Biochemist: How does a small helical protein grip a surface crowded with charge? This site on a Streptomyces gas vesicle protein mixes arginines and acidic side chains with small polar and nonpolar ones, and any group that a binder buries must give up its water.

The target sequence is: MPARDELLIDLIDHTEREGAGPRLTVITHGVVLTGRLTTHRTWAVSVADLLDDDSAPDEHFGEAFRREAAEPLARPPVFLHLHGCRLISGASSSPAAVGEYFRVPLDSVTAWSVR

The starting design, a 69-residue minibinder, is: SMSPKELFLAIIKAGKAEPVLELIKKANNYAILNKFDVIIDKEVKDKKEKKEFKKILFKARLEVDEAES

Folding the sequences together gives this model.
């Protein structure tokens, strides 16, 4: 019987209903990542928009992500969808910015906190 | 009185670009901006205009997130 983090799942569900969630700190695979919990749709559309801007005119790399955005969120949720992400590394007084959008598999989350 | 979402939809359907940009800049709320994103995808047919709105929306989301950091 696998234990599930029901509070994190509830937060994901709330985020999907409200359109955005809080910023999280997430520990995954020994890496500390911060980012704002957002909807799967916003994440996927945003990634698709970035890919379409960078694509050659006859390439449609964003199409798979637009299909993902059009579908209901998978139940139970498999990923955290994060925006405005930063990596926190070493003894640095400020986190390092790495990318705009990450998704993190729930089964790889070692720990999380709100802010 | 209209909700921000209802006002945004009405302005999009009216085809007035300047009020759309003003509402995006004034929203100052990540969830509201995401709802505007949905409306833009559904209602804006012209790909060039849609891209312009999306770019402003992207910048607005980052600004809200930075202000809250």
């Amino acid at each position: 019987m696998p234990a599930r983090d029901e509070l994190l799942i509830d937060l994901i569900d709330h985020t999907e209903r409200e359109g955005a969630g809080p910023r999280l700190t997430v520990i995954t695979h020994g890496v500390v990542l911060t980012g704002r919990l957002t909807t799967h749709r916003t994440w996927a559309v945003s990634v698709a928009d970035l890919l379409d801007d960078d694509s050659a005119p006859d390439e449609h790399f964003g199409e798979a992500f637009r299909r993902e955005a059009a579908e209901p969120l998978a139940r139970p949720p498999v990923f955290l969808h994060l925006h405005g992400c930063r990596l926190i590394s070493g003894a640095s007084s400020s986190p390092a910015a790495v990318g705009e959008y990450f998704r993190v598999p729930l089964d790889s989350v070692t720990a999380w906190s709100v802010r | 009185s209209m909700s921000p979402k209802e006002l945004f939809l009405a302005i999009i359907k009216a085809g007035k670009a300047e009020p759309v940009l003003e509402l995006i800049k004034k929203a100052n709320n990540y969830a509201i901006l995401n709802k505007f994103d949905v409306i833009i995808d559904k209602e804006v047919k012209d790909k060039k205009e849609k891209k312009e709105f999306k770019k402003i929306l992207f910048k607005a989301r980052l600004e809200v997130d930075e202000a809250e950091s």

Structural biologist: The binder presents its third and fourth helices to that surface. Every structure and outcome here is computed, and none is measured.

Biochemist: The first round makes the change A31G in the binder's third helix. What happens?

Structural biologist: It is expected to hurt. Binder A31 rests against G19 in a target loop, and with glycine there the complex cannot be modelled reliably. Losing the methyl group probably costs both a close fit and some helix stability.

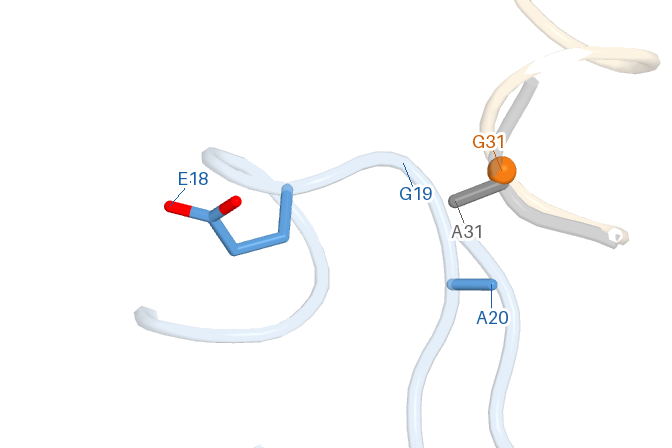
A31G beside target E18, G19 and A20, with the old side chain gray, the new one orange and target residues blue, as in all the close-ups. Each close-up shows one of several predicted models, with close polar atoms joined by dashes; a bond that most other predictions lack is treated as absent in the text.

Biochemist: What about E68M, near the end of the fourth helix?

Structural biologist: Predicted affinity decreases. Binder E68 forms a salt bridge with target R36, which neutral methionine cannot reproduce. The variant's placement is uncertain, but the missing charge is a reasonable explanation.

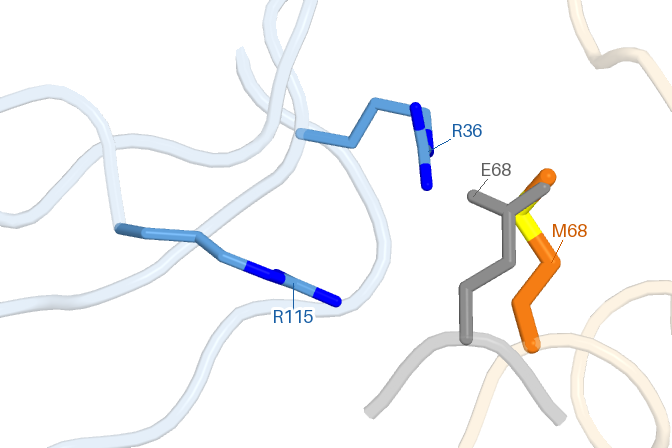
E68M near target R36 and R115, with the variant laid onto the earlier design's pose.

Biochemist: And D37Y, an aromatic ring on the third helix?

Structural biologist: The calculation is essentially indifferent, so the starting design remains the running best. Binder D37 only grazes target R41 and V45, whereas tyrosine lies against V45, S46 and D49 and hydrogen-bonds to D49. Binder D41 trades its salt bridge with target R41 for one with R66, approaching V45 and the like-charged D49, and binder N34 loses its hydrogen bond to target T42. The gains and losses may simply cancel.

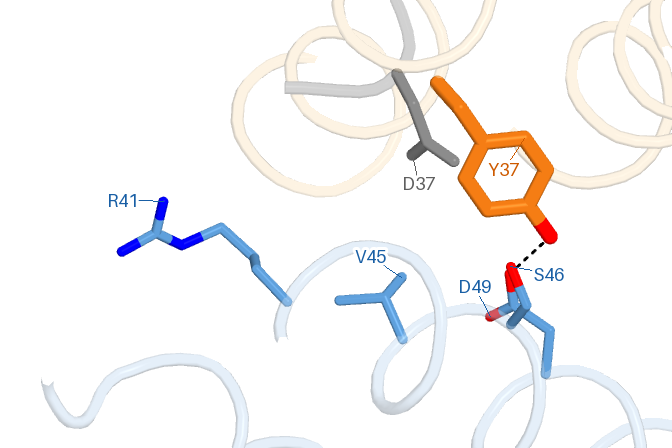
D37Y with target R41, V45, S46 and D49.

Biochemist: How does R61M fare, in the fourth helix?

Structural biologist: It gives a predicted loss. Binder R61 hydrogen-bonds to target S46. Methionine keeps much of the length but has neither charge nor a donor group, which may matter on this polar surface. No dependable complex emerges to show its contacts.

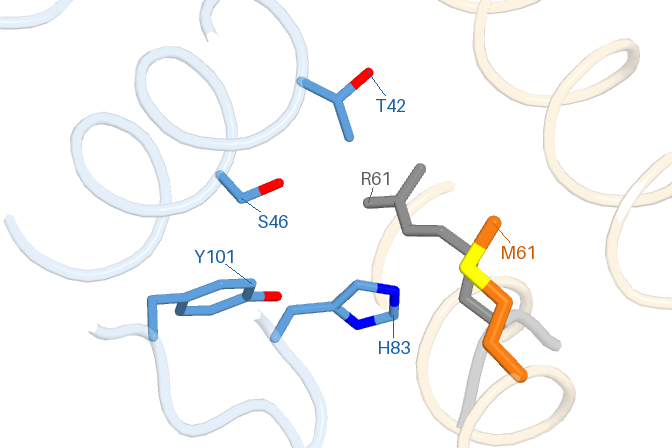
R61M with target T42, S46, H83 and Y101.

Biochemist: Next is K54H, on the same helix.

Structural biologist: That is disfavored by the calculation. Binder K54 makes a salt bridge with target D49, despite the positive R66 nearby. Histidine is shorter and mostly neutral, so it is probably a poor partner for the acid, though the model leaves the binder's position unresolved.

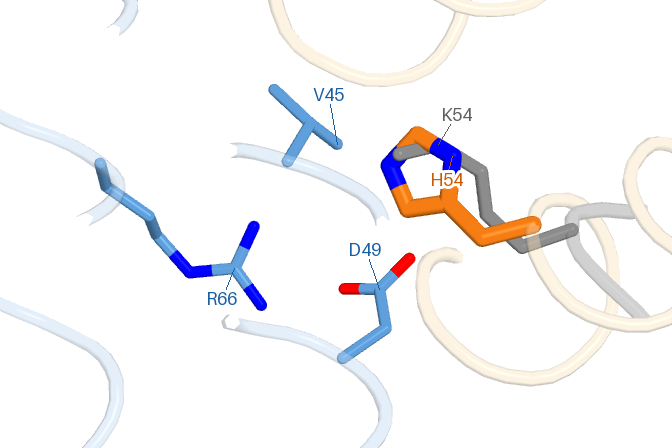
K54H with target V45, D49 and R66.

Biochemist: What does the pair A31G+D65E do?

Structural biologist: Together they are expected to hurt, and the docking becomes unreliable. Binder A31 touches target G19, while D65, on the fourth helix, forms salt bridges with R23 and R36 on the target's strands. Glutamate keeps the charge with a longer reach. Since A31G is already unfavorable alone, we cannot judge D65E separately.

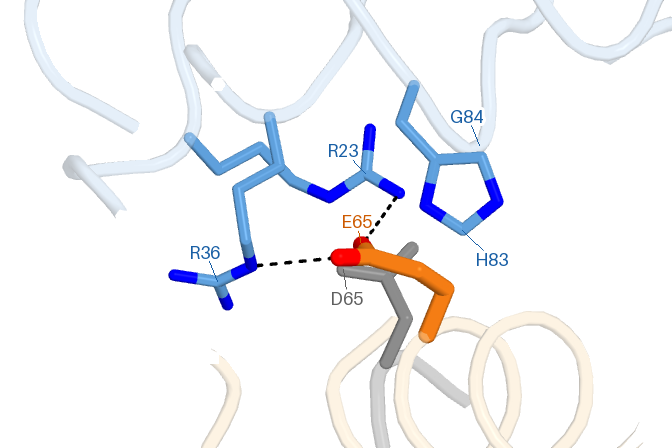
D65E with target R23, R36, H83 and G84.

Biochemist: And Y30I+V38L, both on the third helix?

Structural biologist: Predicted affinity increases, and this becomes the running best. Binder I30 keeps the tyrosine's contacts with target A20 and R36 but gives up H83, hydrogen bond included. Binder L38 retains the valine's contact with target R41 and also reaches V45. Better nonpolar packing may be the reason, though neither change can take the credit alone.

Elsewhere, binder K35 gains a hydrogen bond to the backbone of target E18, and binder D41 leaves target R41 to sit by V45 and D49. The hydrogen bonds from binder N34 to target T42 and from binder R61 to target S46 disappear, so neither seems essential.

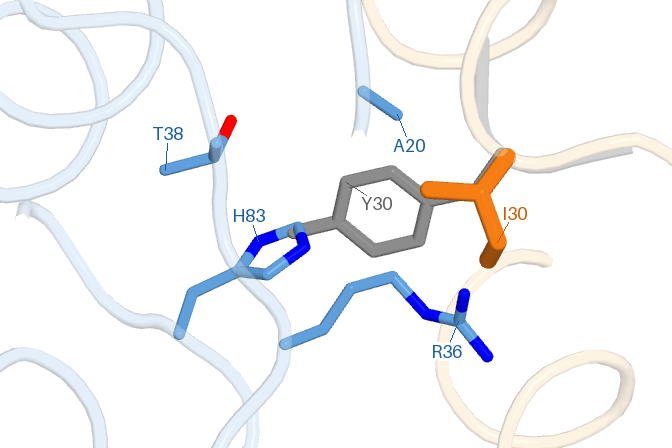
Y30I with target A20, R36, T38 and H83.

Biochemist: With those two carried forward, what does D65T do?

Structural biologist: It brings a large predicted loss. Binder D65 pairs with target R23 and R36, and threonine has no charge to offer them. Its branched side chain also suits a helix poorly. Either could contribute, as the variant has no trustworthy placement to inspect.

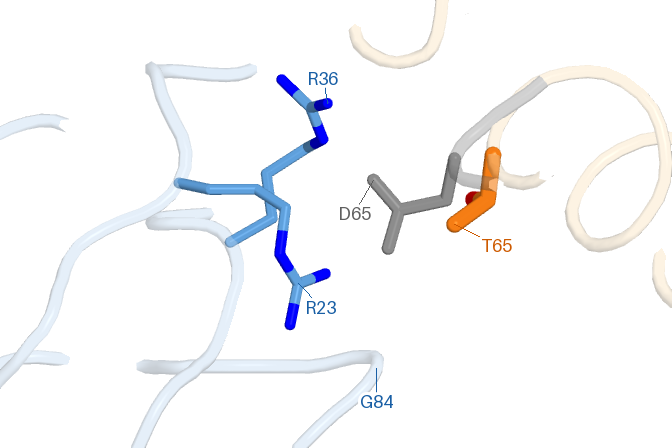
D65T near target R23, R36 and G84, with the variant laid onto the earlier design's pose.

Biochemist: What about A31G on this new background?

Structural biologist: It is strongly disfavored by the calculation. Binder A31 lies against the target loop at G19, and removing its methyl again leaves the complex ill-defined. The changes at 30 and 38 apparently do not make up for it.

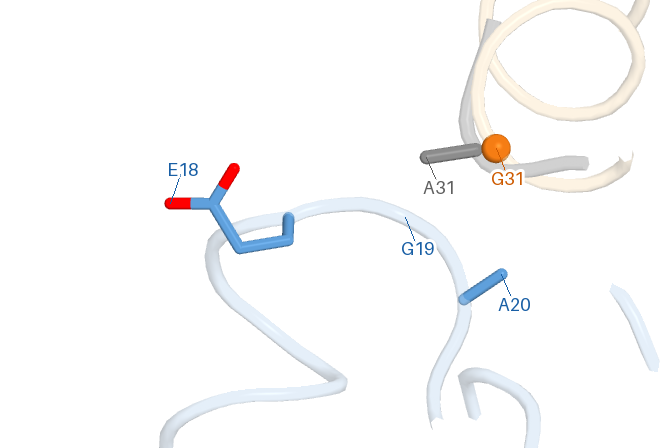
A31G with target E18, G19 and A20.

Biochemist: L38D puts an acid near target R41. How does that go?

Structural biologist: Predicted affinity decreases sharply. Binder L38 covers parts of target R41 and V45, and no credible complex shows a salt bridge replacing that packing. An arginine has a hydrocarbon stem as well as a charged tip, and this position seems to need nonpolar contact. A carboxylate beside valine would shed water for little return.

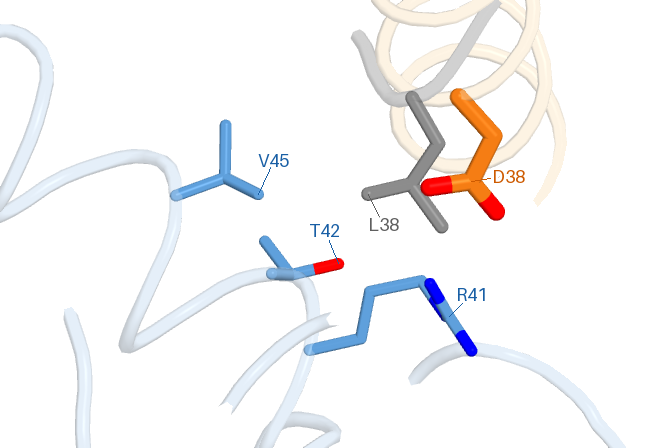
L38D with target R41, T42 and V45.

Biochemist: And N34G, one helical turn earlier?

Structural biologist: That is expected to hurt badly. In the running best, binder N34 hydrogen-bonds to target T38 and the backbone of G19, and leans on T42. Glycine has no side chain for any of this and may loosen the helix too. The binder no longer settles convincingly on the target.

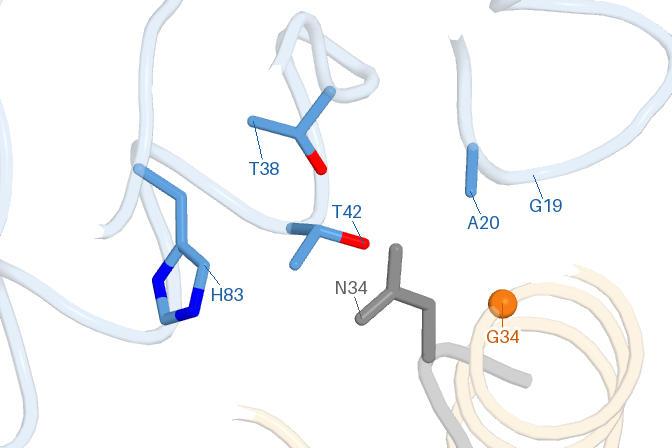
N34G with target G19, A20, T38, T42 and H83.

Biochemist: What comes of F58K, in the fourth helix?

Structural biologist: A predicted gain, making it the new running best. Binder F58 lies against target E100, and lysine turns that contact into a salt bridge. A flexible positive side chain plausibly suits an acidic neighbor better than a hydrophobic ring does.

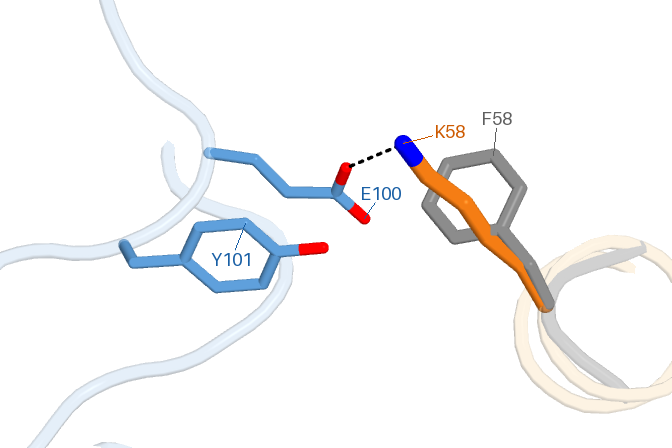
F58K with target E100 and Y101.

Biochemist: Keeping K58, what happens with D65Q?

Structural biologist: The calculation disfavors it heavily and finds no clear way to seat the binder. Glutamine can hydrogen-bond, but cannot replace the salt bridges from binder D65 to target R23 and R36. Together with threonine, it suggests that polarity alone is insufficient here.

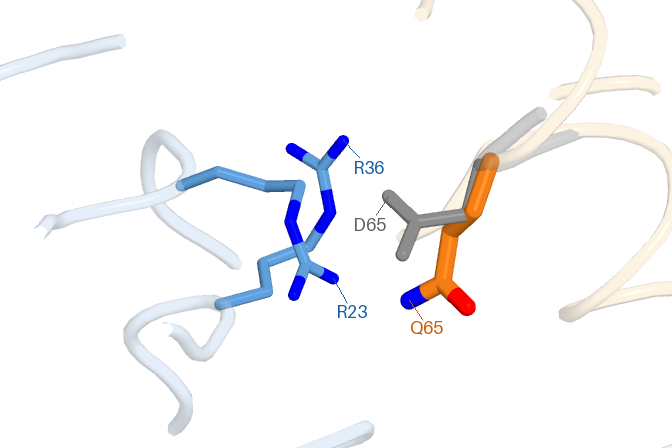
D65Q near target R23 and R36, with the variant laid onto the earlier design's pose.

Biochemist: And K54M?

Structural biologist: It is expected to hurt considerably. Binder K54 both lies along target D49 and forms a salt bridge with it. Methionine has a similar shape and would remove any repulsion from target R66, yet the modelled complex becomes doubtful. As with histidine, the lost positive charge is the likeliest cause.

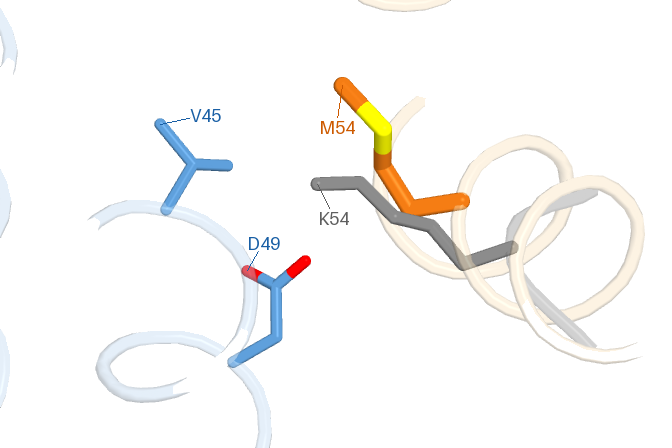
K54M with target V45 and D49.

Biochemist: How about A31Q+R61H, one change on each helix?

Structural biologist: The pair produces a large predicted loss. Binder A31 nestles against target G19 and A20, and binder R61 now rests on target H83. Glutamine may crowd the loop, and histidine may lack arginine's reach and charge. With both changed and no reliable structure, the blame cannot be divided.

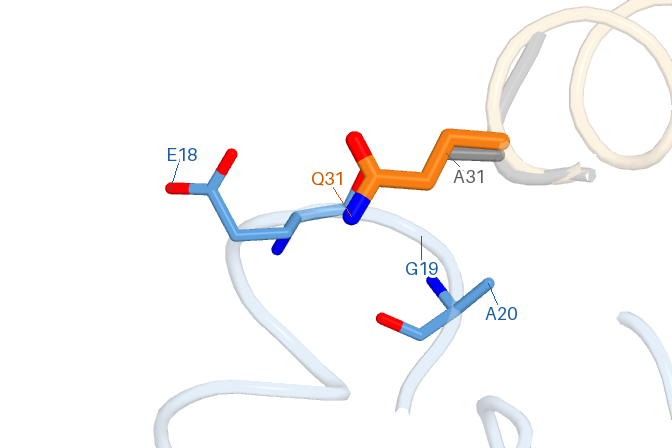
A31Q near target E18, G19 and A20, with the variant laid onto the earlier design's pose.

Biochemist: What does D37R+L38Y do?

Structural biologist: Predicted affinity decreases steeply, and the new contacts cannot be read with confidence. Binder D37 sits near the like-charged target D49, so arginine looks sensible on paper. But tyrosine also replaces binder L38 against target R41 and V45, where its rigid ring might not fit. Either change, or both, could be responsible.

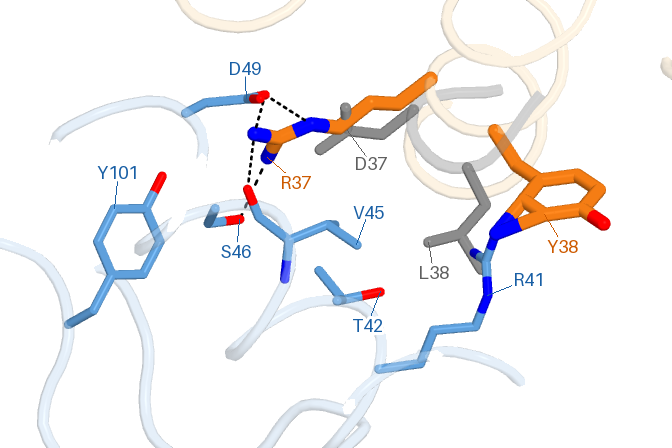
D37R+L38Y with target R41, T42, V45, S46, D49 and Y101.

Biochemist: And D37F by itself?

Structural biologist: It is expected to help, and it joins the running best. Phenylalanine removes an acid from beside target D49 and settles against V45, plausibly swapping repulsion for nonpolar contact. Tyrosine makes little difference at this position earlier, but on another background, so we cannot blame its hydroxyl. Binder K51 also regains a salt bridge with target D53, while binder K58 loses its own with target E100.

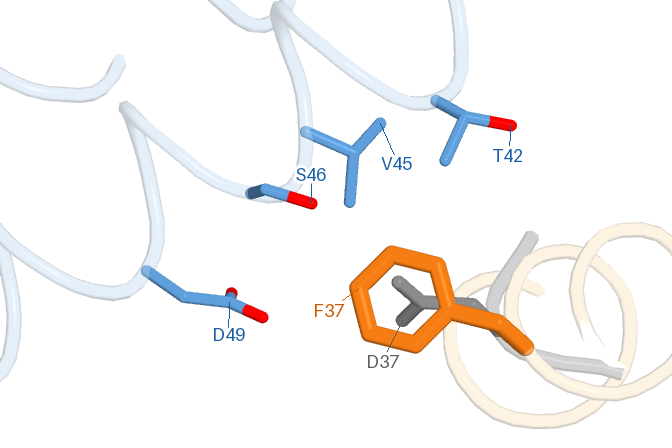
D37F with target T42, V45, S46 and D49.

Biochemist: With F37 in place, how does D41E fare?

Structural biologist: Predicted affinity is about unchanged, so the running best keeps D41. Either acid on the binder's third helix touches target V45, forms a salt bridge with R66 and sits near the like-charged D49. The extra methylene adds no new partner, and binder L38 loses touch with target V45.

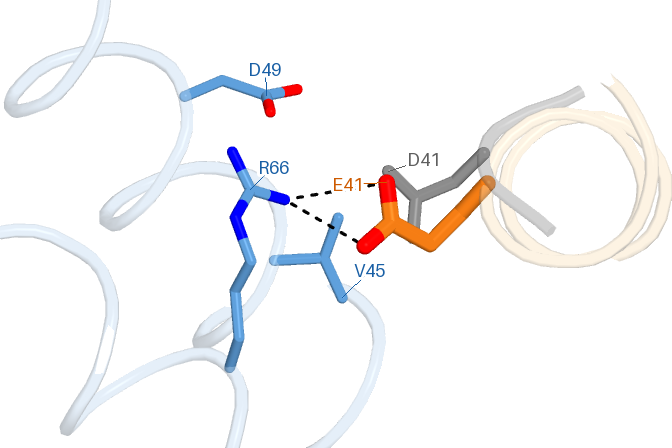
D41E with target V45, D49 and R66.

Biochemist: What about D65Y?

Structural biologist: It is disfavored by the calculation. Binder Y65 lies against target R36 and H83 and hydrogen-bonds to H83, while binder F37 gains contact with target S46. The salt bridges to target R23 and R36 are gone, however, and the new contacts apparently do not repay them.

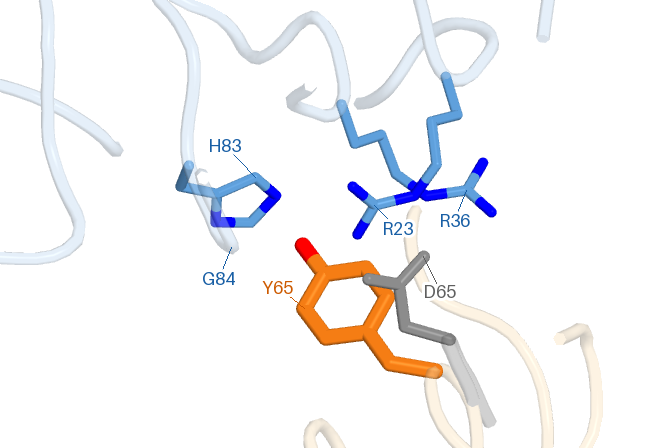
D65Y with target R23, R36, H83 and G84.

Biochemist: Which design comes out best overall?

Structural biologist: The one carrying Y30I+D37F+V38L+F58K. It shows a large predicted gain over the start, and its interface is modelled with confidence.

Its sequence is: SMSPKELFLAIIKAGKAEPVLELIKKANNIAILNKFFLIIDKEVKDKKEKKEFKKILKKARLEVDEAES

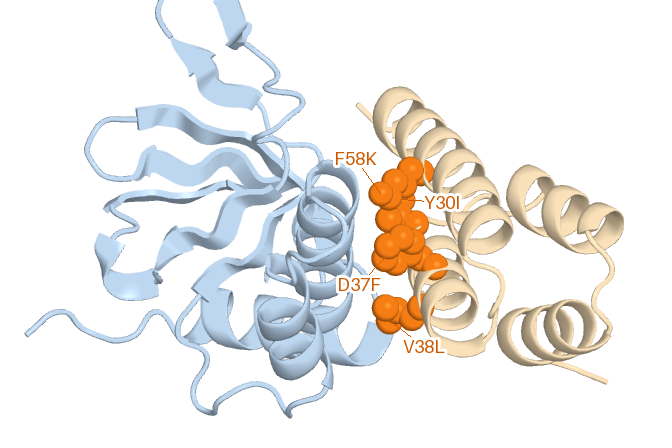
The whole final complex, with the target pale blue, the binder pale orange and the side chains that differ from the start as orange spheres.

Biochemist: So what does this target want from a binder?

Structural biologist: On the binder's third helix, the predictions favor close, largely nonpolar packing: I30 against target A20 and R36, the small A31 against G19 and A20, and F37 and L38 around V45, with L38 also on R41. The evidence for I30 and L38 comes as a pair. Binder N34 supplies hydrogen bonds to target T38 and the G19 backbone, and either acid serves at binder position 41, facing target R66.

On the fourth helix, they favor matched charges: binder D65 for target R23 and R36, E68 for R36, and K54 for D49. Binder K51 pairs with target D53, though it is never varied, and R61, resting on target H83, is preferred to methionine. Lysine is favored over phenylalanine at 58, but its salt bridge is absent from the final model, so that explanation stays tentative.

The predictions argue against glycine at binder positions 31 and 34, an acid at 38, and giving up the charge at 54, 65 or 68. Extra contacts alone, as tyrosine shows at 37 and 65, do not guarantee a predicted gain.